Engineer: The target is bacterial 6,7-dimethyl-8-ribityllumazine synthase.

Target sequence: MAVYEGRLDAGGLRMAVVVARYNRPITAALLAGAQDALRRNGIGDENVDVVWVPGSFELPLTARRLAETGRYQAVIALGAVLKGATAHFEYVAGATTQGLMQAGLLSGVPVICGVLTCETLEQALDRTGLRAGDRGAEAALTAVEMASLFRQLPGRA

Starting nanobody: EVQLQASGGGLVQAGGSLRLSCAASGSGVRILISAWYRQSPGKERELVAKSLEDYTKYADSVKGRFTISNDAAKNTVDLQMNSLKPEDTAVYYCNAVLEYIKGGQPTAAWVWGQGTQVTVSS

Backbone model:
């Protein structure tokens, strides 16, 4: 019986991080947390490309395009969707999340959803910060683990 | 690179006031999110106040006594501490998300300032 499990040892990994500009103070905090987590796990800034997009709706297409380059062992998508005055908060959050899932399935490269979906700014702010509870850091750690796992999996015949 | 410098600590009698200041420096730097933490000897570091634009959050132990404010023109975030108590004695640290330009591109980092001591005597 073979058991495969990713490790938080990032030797030889390259990452793309795609970040939504909308709700920038929150998404910039997510980026900072993600970059810190990557550095602490052996992925220096020289092995990370950062791409800014206007909003969360642009994350799936951009993540797919980055994944399809073959340059990255994982793509991290960062965004924040806050319940505003619109009645479509859940629709935008759902469409973004499903689009990111499809980007990973279609490309065969781990695409990690680091998109906050929160009702209030307070909730979003509480999900930012170094390490504990930081959604950006969590997404980066997941990306490292998934990339490491994929290196171990048997190749396709 | 970017840095945070905390200042304004000192010795004060119970019931008194102090104002801490935290200044961000670096090329093109802006403070996006800011916070003050404190740590007493033998205790874990705890959040005192956090701020994003007009939103603020305070620890229950300081609500009504402490006020966080920022000045975008000076790139500072201040903590006004009123009605100080001996249990407020601690090293205070500022922490912020700083936006800056690296390699011609906007980026951000969480940055910690060095601690500043606040001592409240009976």
């Amino acid at each position: 019986m073979a058991v495969y499990e990713g490790r938080l040892d990032a030797g030889g990994l390259r990452m793309a991080v795609v970040v939504a500009r909308y709700n920038r103070p929150i998404t910039a905090a997510l980026l900072a947390g993600a970059q810190d987590a990557l550095r602490r796990n052996g992925i220096g800034d020289e092995n990370v490309d950062v791409v800014w997009v206007p909003g969360s709706f642009e994350l799936p297409l951009t993540a797919r395009r980055l994944a399809e380059t073959g340059r990255y062992q994982a793509v991290i998508a960062l965004g924040a969707v806050l319940k505003g005055a619109t009645a479509h908060f859940e629709y935008v959050a759902g469409a973004t999340t499903q689009g990111l899932m499809q980007a990973g399935l279609l490309s065969g490269v781990p695409v990690i959803c680091g998109v906050l979906t929160c009702e209030t700014l307070e909730q979003a702010l509480d999900r930012t910060g170094l390490r504990a509870g930081d959604r950006g850091a969590e997404a980066a750690l997941t990306a490292v683990e998934m990339a490491s796992l994929f290196r171990q999996l048997p190749g396709r015949a | 690179e970017v840095q945070l410098q905390a200042s304004g600590g000192g010795l004060v009698q119970a019931g008194g006031s102090l104002r801490l200041s935290c200044a961000a420096s670096g090329s093109g730097v802006r403070i996006l999110i800011s916070a003050w933490y404190r740590q007493s000897p033998g205790k874990e570091r705890e959040l005192v106040a956090k701020s994003l634009e007009d939103y603020t959050k305070y620890a229950d132990s300081v609500k009504g006594r402490f006020t966080i404010s920022n000045d975008a023109a000076k790139n500072t975030v201040d903590l006004q501490m009123n009605s100080l108590k001996p249990e407020d004695t601690a090293v205070y640290y500022c922490n912020a998300v700083l936006e800056y330009i690296k390699g011609g591109q906007p980026t951000a980092a969480w940055v910690w300032g060095q601690g500043t001591q606040v001592t409240v005597s009976s």

Analyst: All structures and binding effects here are computed predictions, not measurements.

Engineer: The first round mutates binder leucine 52 to threonine in CDR2. The leucine rests against target Pro25, Ile26, Leu121 and Leu125. What happens?

Analyst: The mutation is predicted to be tolerated, with no real gain, so the start remains the running best. Thr52 keeps only Leu125. Binder Lys57 loses its salt bridge to target Asp126, while binder Thr107 gains a hydrogen bond to target Gln35, which may compensate.

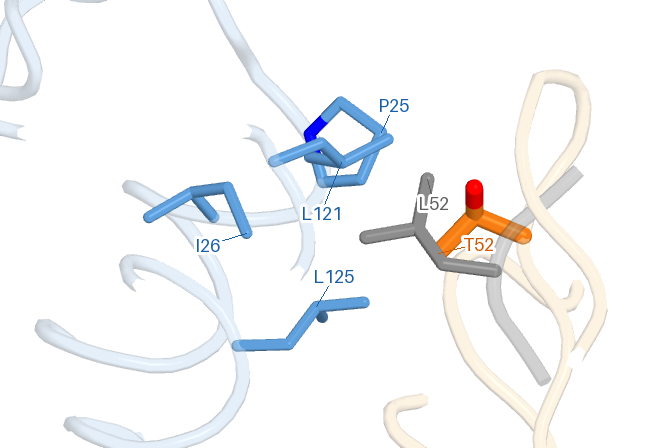
Binder leucine 52 to threonine, old side chain gray and new orange, with target Pro25, Ile26, Leu121 and Leu125 in blue. These views use one predicted model apiece and draw its polar contacts as dashes; the text goes by what most predictions agree on, which may be fewer bonds.

Engineer: What about binder isoleucine 33 to leucine in CDR1, with lysine 102 to leucine in CDR3? Ile33 touches target Pro25 and Leu125, and Lys102 forms a salt bridge with target Asp45.

Analyst: The pair is predicted to be harmful. Leu33 holds only Leu125, and Leu102 finds no lasting partner. Either looser packing or the missing charge pair could be responsible.

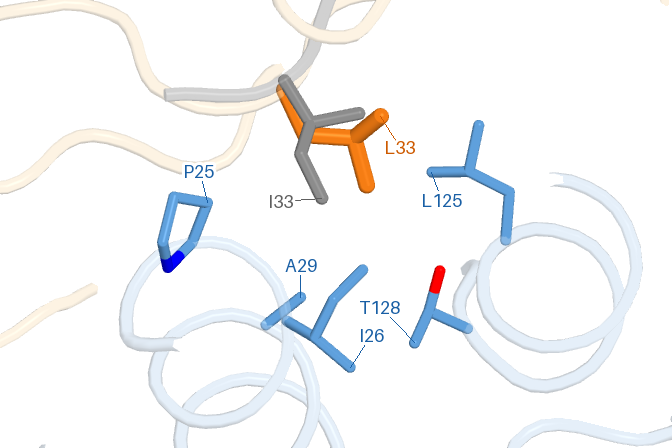
Binder isoleucine 33 to leucine, with target Pro25, Ile26, Ala29, Leu125 and Thr128.

Engineer: And binder tyrosine 55 to tryptophan? This CDR2 tyrosine lies against target Glu122 and Leu125, hydrogen bonding to the glutamate.

Analyst: That is predicted to be advantageous and becomes the running best. Trp55 keeps both neighbours and reaches target Leu121. Its broader ring probably covers enough nonpolar surface to outweigh losing the hydrogen bond and the bridge from binder Lys57 to target Asp126.

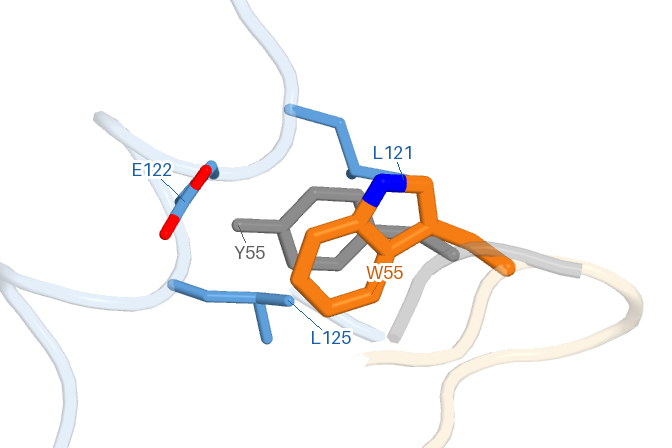
Binder tyrosine 55 to tryptophan, with target Leu121, Glu122 and Leu125.

Engineer: Next is binder leucine 52 to phenylalanine, where the leucine still meets target Pro25, Ile26, Leu121 and Leu125.

Analyst: It is predicted to be damaging. Phe52 loses Ile26, and binder Leu32 leaves target Pro25, although binder Lys50 gains hydrogen bonds to the target backbone. The ring may be too bulky to settle where leucine did.

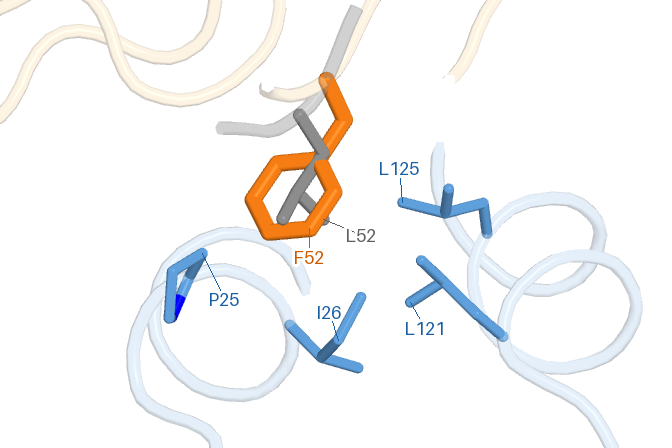
Binder leucine 52 to phenylalanine, with target Pro25, Ile26, Leu121 and Leu125.

Engineer: How do binder glutamate 53 to glutamine in CDR2 and alanine 109 to serine in CDR3 fare together? The originals only graze target Pro25 and Ala32, respectively.

Analyst: They are predicted to be harmful. Gln53 has no stable contact, and Ser109 brushes target Ala32 and Arg39. Such faint contacts don't explain the result or single out either mutation.

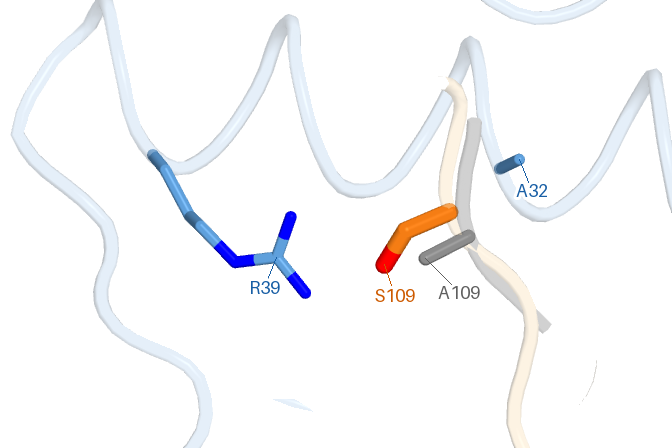
Binder alanine 109 to serine, with target Ala32 and Arg39.

Engineer: What about binder proline 106 to glutamate in CDR3? The proline's backbone hydrogen bonds to target Trp52.

Analyst: This is predicted to be helpful, and it joins Trp55 in the running best. Glu106 keeps the backbone bond, leans against target Trp52 and forms a salt bridge with target Arg24. That arginine, already paired with binder Glu99, seems to welcome more negative charge.

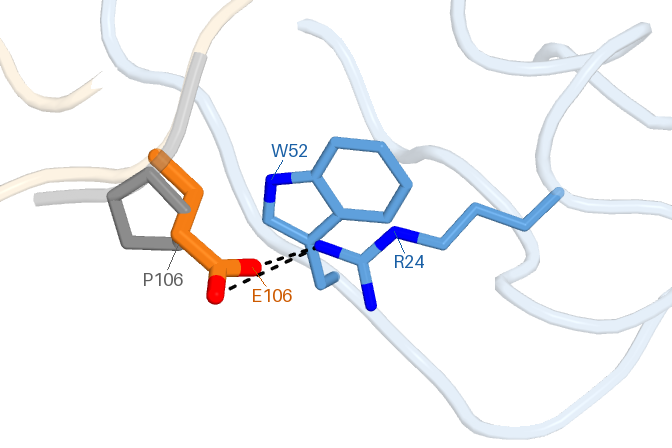
Binder proline 106 to glutamate, with target Arg24 and Trp52.

Engineer: And binder isoleucine 33 to phenylalanine, at the contact with target Pro25 and Leu125?

Analyst: The mutation is predicted to be severely damaging. No reliable bound arrangement emerges, so there are no contacts to interpret. The space may be too tight for an aromatic ring.

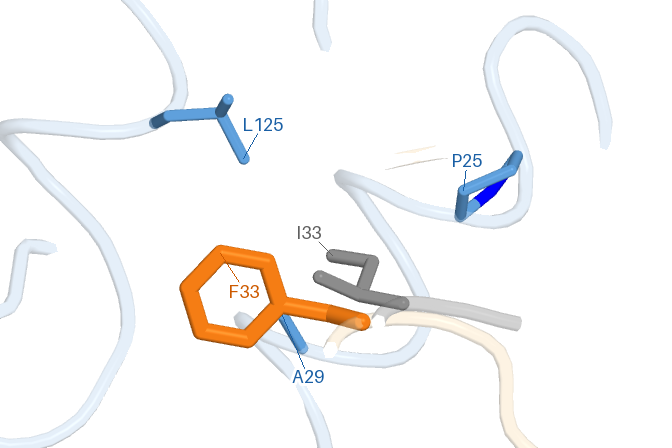
Binder isoleucine 33 to phenylalanine, with target Pro25, Ala29 and Leu125.

Engineer: This round takes binder glutamate 53 to tryptophan. In the running best, the glutamate sits against target Pro25.

Analyst: It is predicted to be very harmful. Trp53 also sits against Pro25, so the contacts leave the drop unexplained. Added bulk or lost charge might matter.

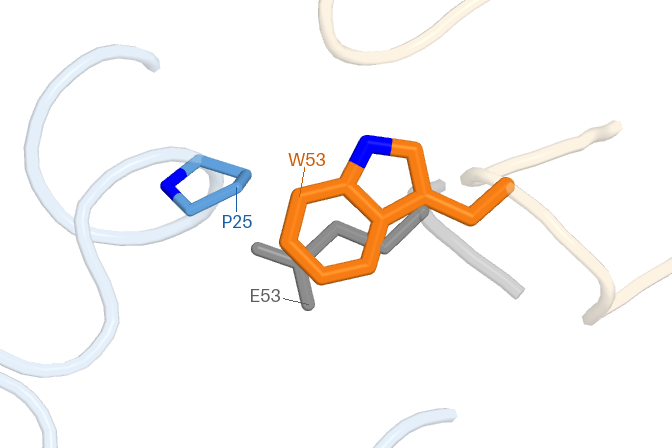
Binder glutamate 53 to tryptophan, with target Pro25.

Engineer: What of binder tryptophan 55 to phenylalanine? The tryptophan covers target Leu121, Glu122 and Leu125.

Analyst: That is predicted to be damaging, so Trp55 stays. Phe55 retains Glu122 and Leu125 but, like tyrosine, misses Leu121. This supports the idea that tryptophan's reach is what counts.

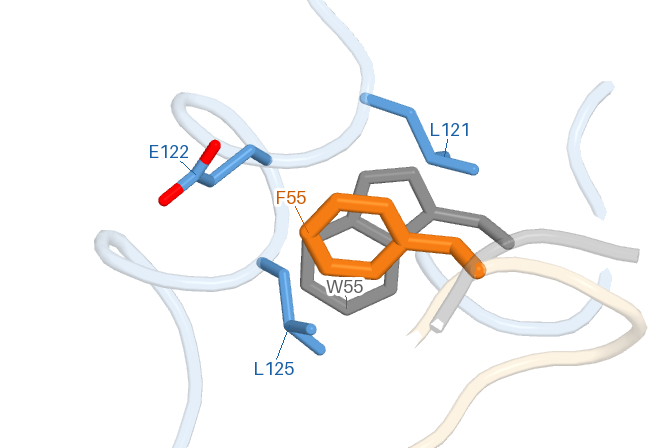
Binder tryptophan 55 to phenylalanine, with target Leu121, Glu122 and Leu125.

Engineer: And binder leucine 32 to aspartate in CDR1, where the leucine touches target Pro25?

Analyst: The change is predicted to be harmful. Asp32 still meets Pro25, but binder Ile33 no longer does. A carboxylate is probably a poor cover for proline's nonpolar ring.

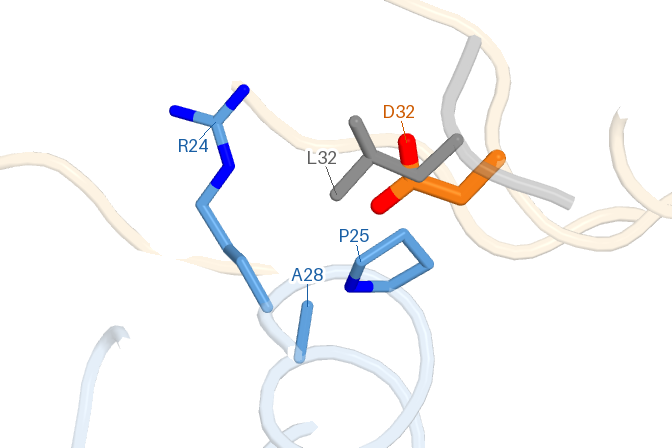
Binder leucine 32 to aspartate, with target Arg24, Pro25 and Ala28.

Engineer: Next is binder valine 97 to proline in CDR3. The valine lies on target Ala28 and Ala29.

Analyst: Proline is predicted to be highly damaging here. It keeps Ala29 and loses Ala28, while binder Ile33 slips off target Pro25. Proline restricts the backbone and lacks an amide hydrogen, so it may distort the base of the loop.

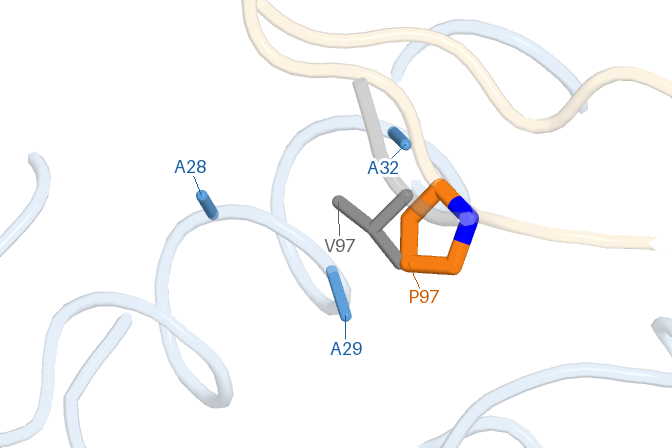
Binder valine 97 to proline, with target Ala28, Ala29 and Ala32.

Engineer: What about binder valine 97 to asparagine with glutamate 106 to glutamine? Val97 covers those same alanines, and Glu106 engages target Arg24 and Trp52.

Analyst: Together they are predicted to be very harmful. Asn97 touches only Ala29, while Gln106 loses the salt bridge and backbone bond and just skims Trp52. A polar amide on a nonpolar patch and the lost charge could both contribute.

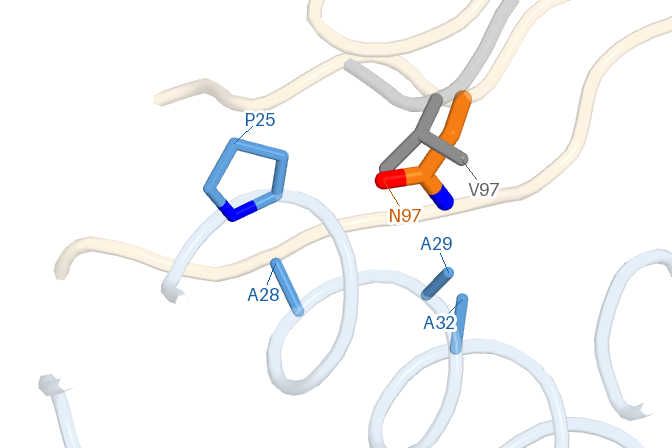
Binder valine 97 to asparagine, with target Pro25, Ala28, Ala29 and Ala32.

Engineer: And binder leucine 52 to aspartate, amid target Pro25, Ile26, Leu121 and Leu125?

Analyst: It is predicted to be severely damaging, and the binder cannot be placed with confidence. Burying a charge among these nonpolar residues would probably strip away its water without supplying a partner.

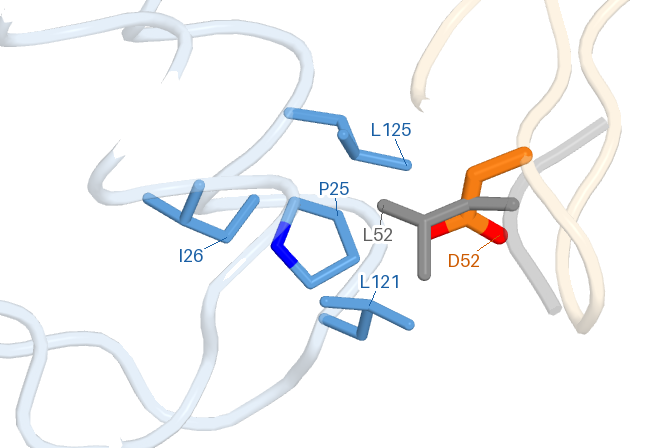
Binder leucine 52 to aspartate, with target Pro25, Ile26, Leu121 and Leu125.

Engineer: This round pairs binder leucine 52 to valine with valine 97 to leucine. Leu52 contacts that same patch, and Val97 contacts target Ala28 and Ala29.

Analyst: The combination is predicted to be advantageous, and both enter the running best. Val52 keeps all but target Ile26, and Leu97 keeps both alanines. Binder Ile33 and Trp110 lose some packing, so the contacts don't account for the gain. Shrinking one nonpolar side chain while enlarging another may seat the binder better, but neither can be credited alone.

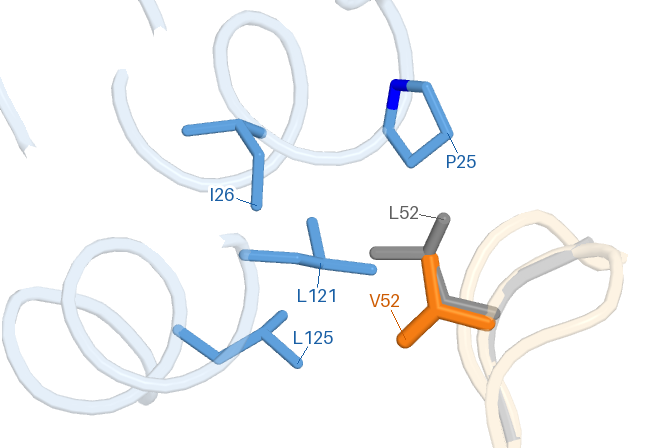
Binder leucine 52 to valine, with target Pro25, Ile26, Leu121 and Leu125.

Engineer: What about binder glutamate 106 to glutamine with alanine 109 to tryptophan? Glu106 holds target Arg24 and Trp52, while Ala109 grazes target Ala32.

Analyst: This pair is predicted to be highly harmful. Trp109 rests against target Arg39, but Gln106 loses the salt bridge and backbone bond, hardly reaching either partner. Both rounds with Gln106 fare very poorly, which suggests the charge matters, though neither isolates it.

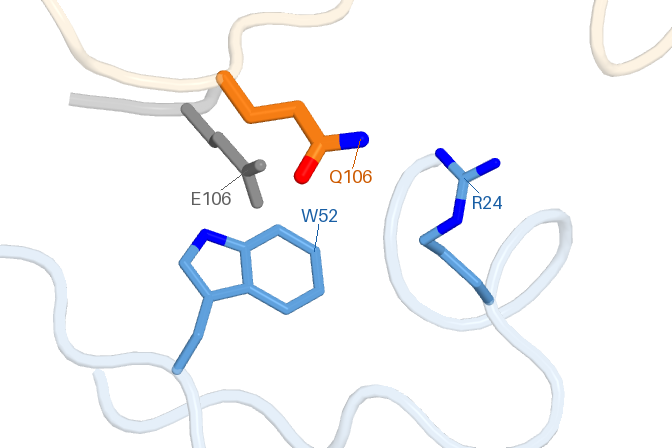
Binder glutamate 106 to glutamine, with target Arg24 and Trp52.

Engineer: Which design is best overall?

Analyst: The one combining binder tyrosine 55 to tryptophan, proline 106 to glutamate, leucine 52 to valine and valine 97 to leucine. That set is predicted to be strongly advantageous over the start, with a confidently modelled interface.

Final nanobody: EVQLQASGGGLVQAGGSLRLSCAASGSGVRILISAWYRQSPGKERELVAKSVEDWTKYADSVKGRFTISNDAAKNTVDLQMNSLKPEDTAVYYCNALLEYIKGGQETAAWVWGQGTQVTVSS

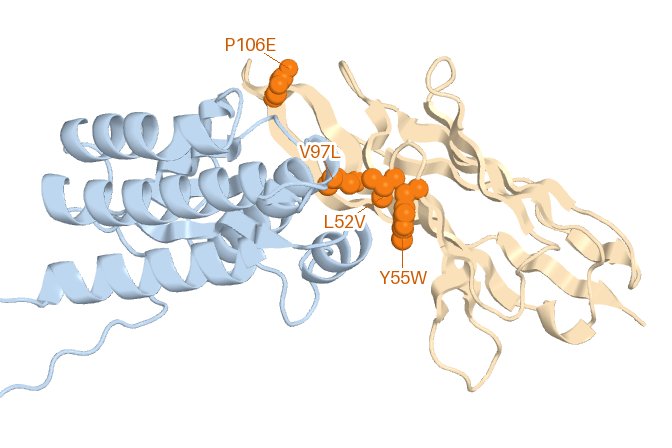
The whole final complex, target pale blue and binder pale orange, with side chains that differ from the start as orange spheres.

Engineer: So what does this target want from a binder?

Analyst: The predictions favor closely fitted nonpolar cover for its helices. Binder Leu32, Ile33 and Val52 gather around target Pro25, while binder Val52 and Trp55 cover target Leu121 and Leu125. Position 52 suits a modest, uncharged side chain, and position 55 a broad ring. Target Ala28 and Ala29 suit an aliphatic residue at binder position 97, flanked by Ala108 and Trp110.

Around that core, the predictions favor complementary charges, especially binder Glu106 joining Glu99 at target Arg24. Binder Lys57 and Lys102 also pair with target Glu122 and Asp45, respectively, though their individual worth is untested.

In the binder, the predictions argue against aspartate at 32 or 52, aromatic bulk at 33, 52 or 53, a smaller ring at 55, proline at 97 and, less certainly, a polar residue at 97 or a neutral one at 106.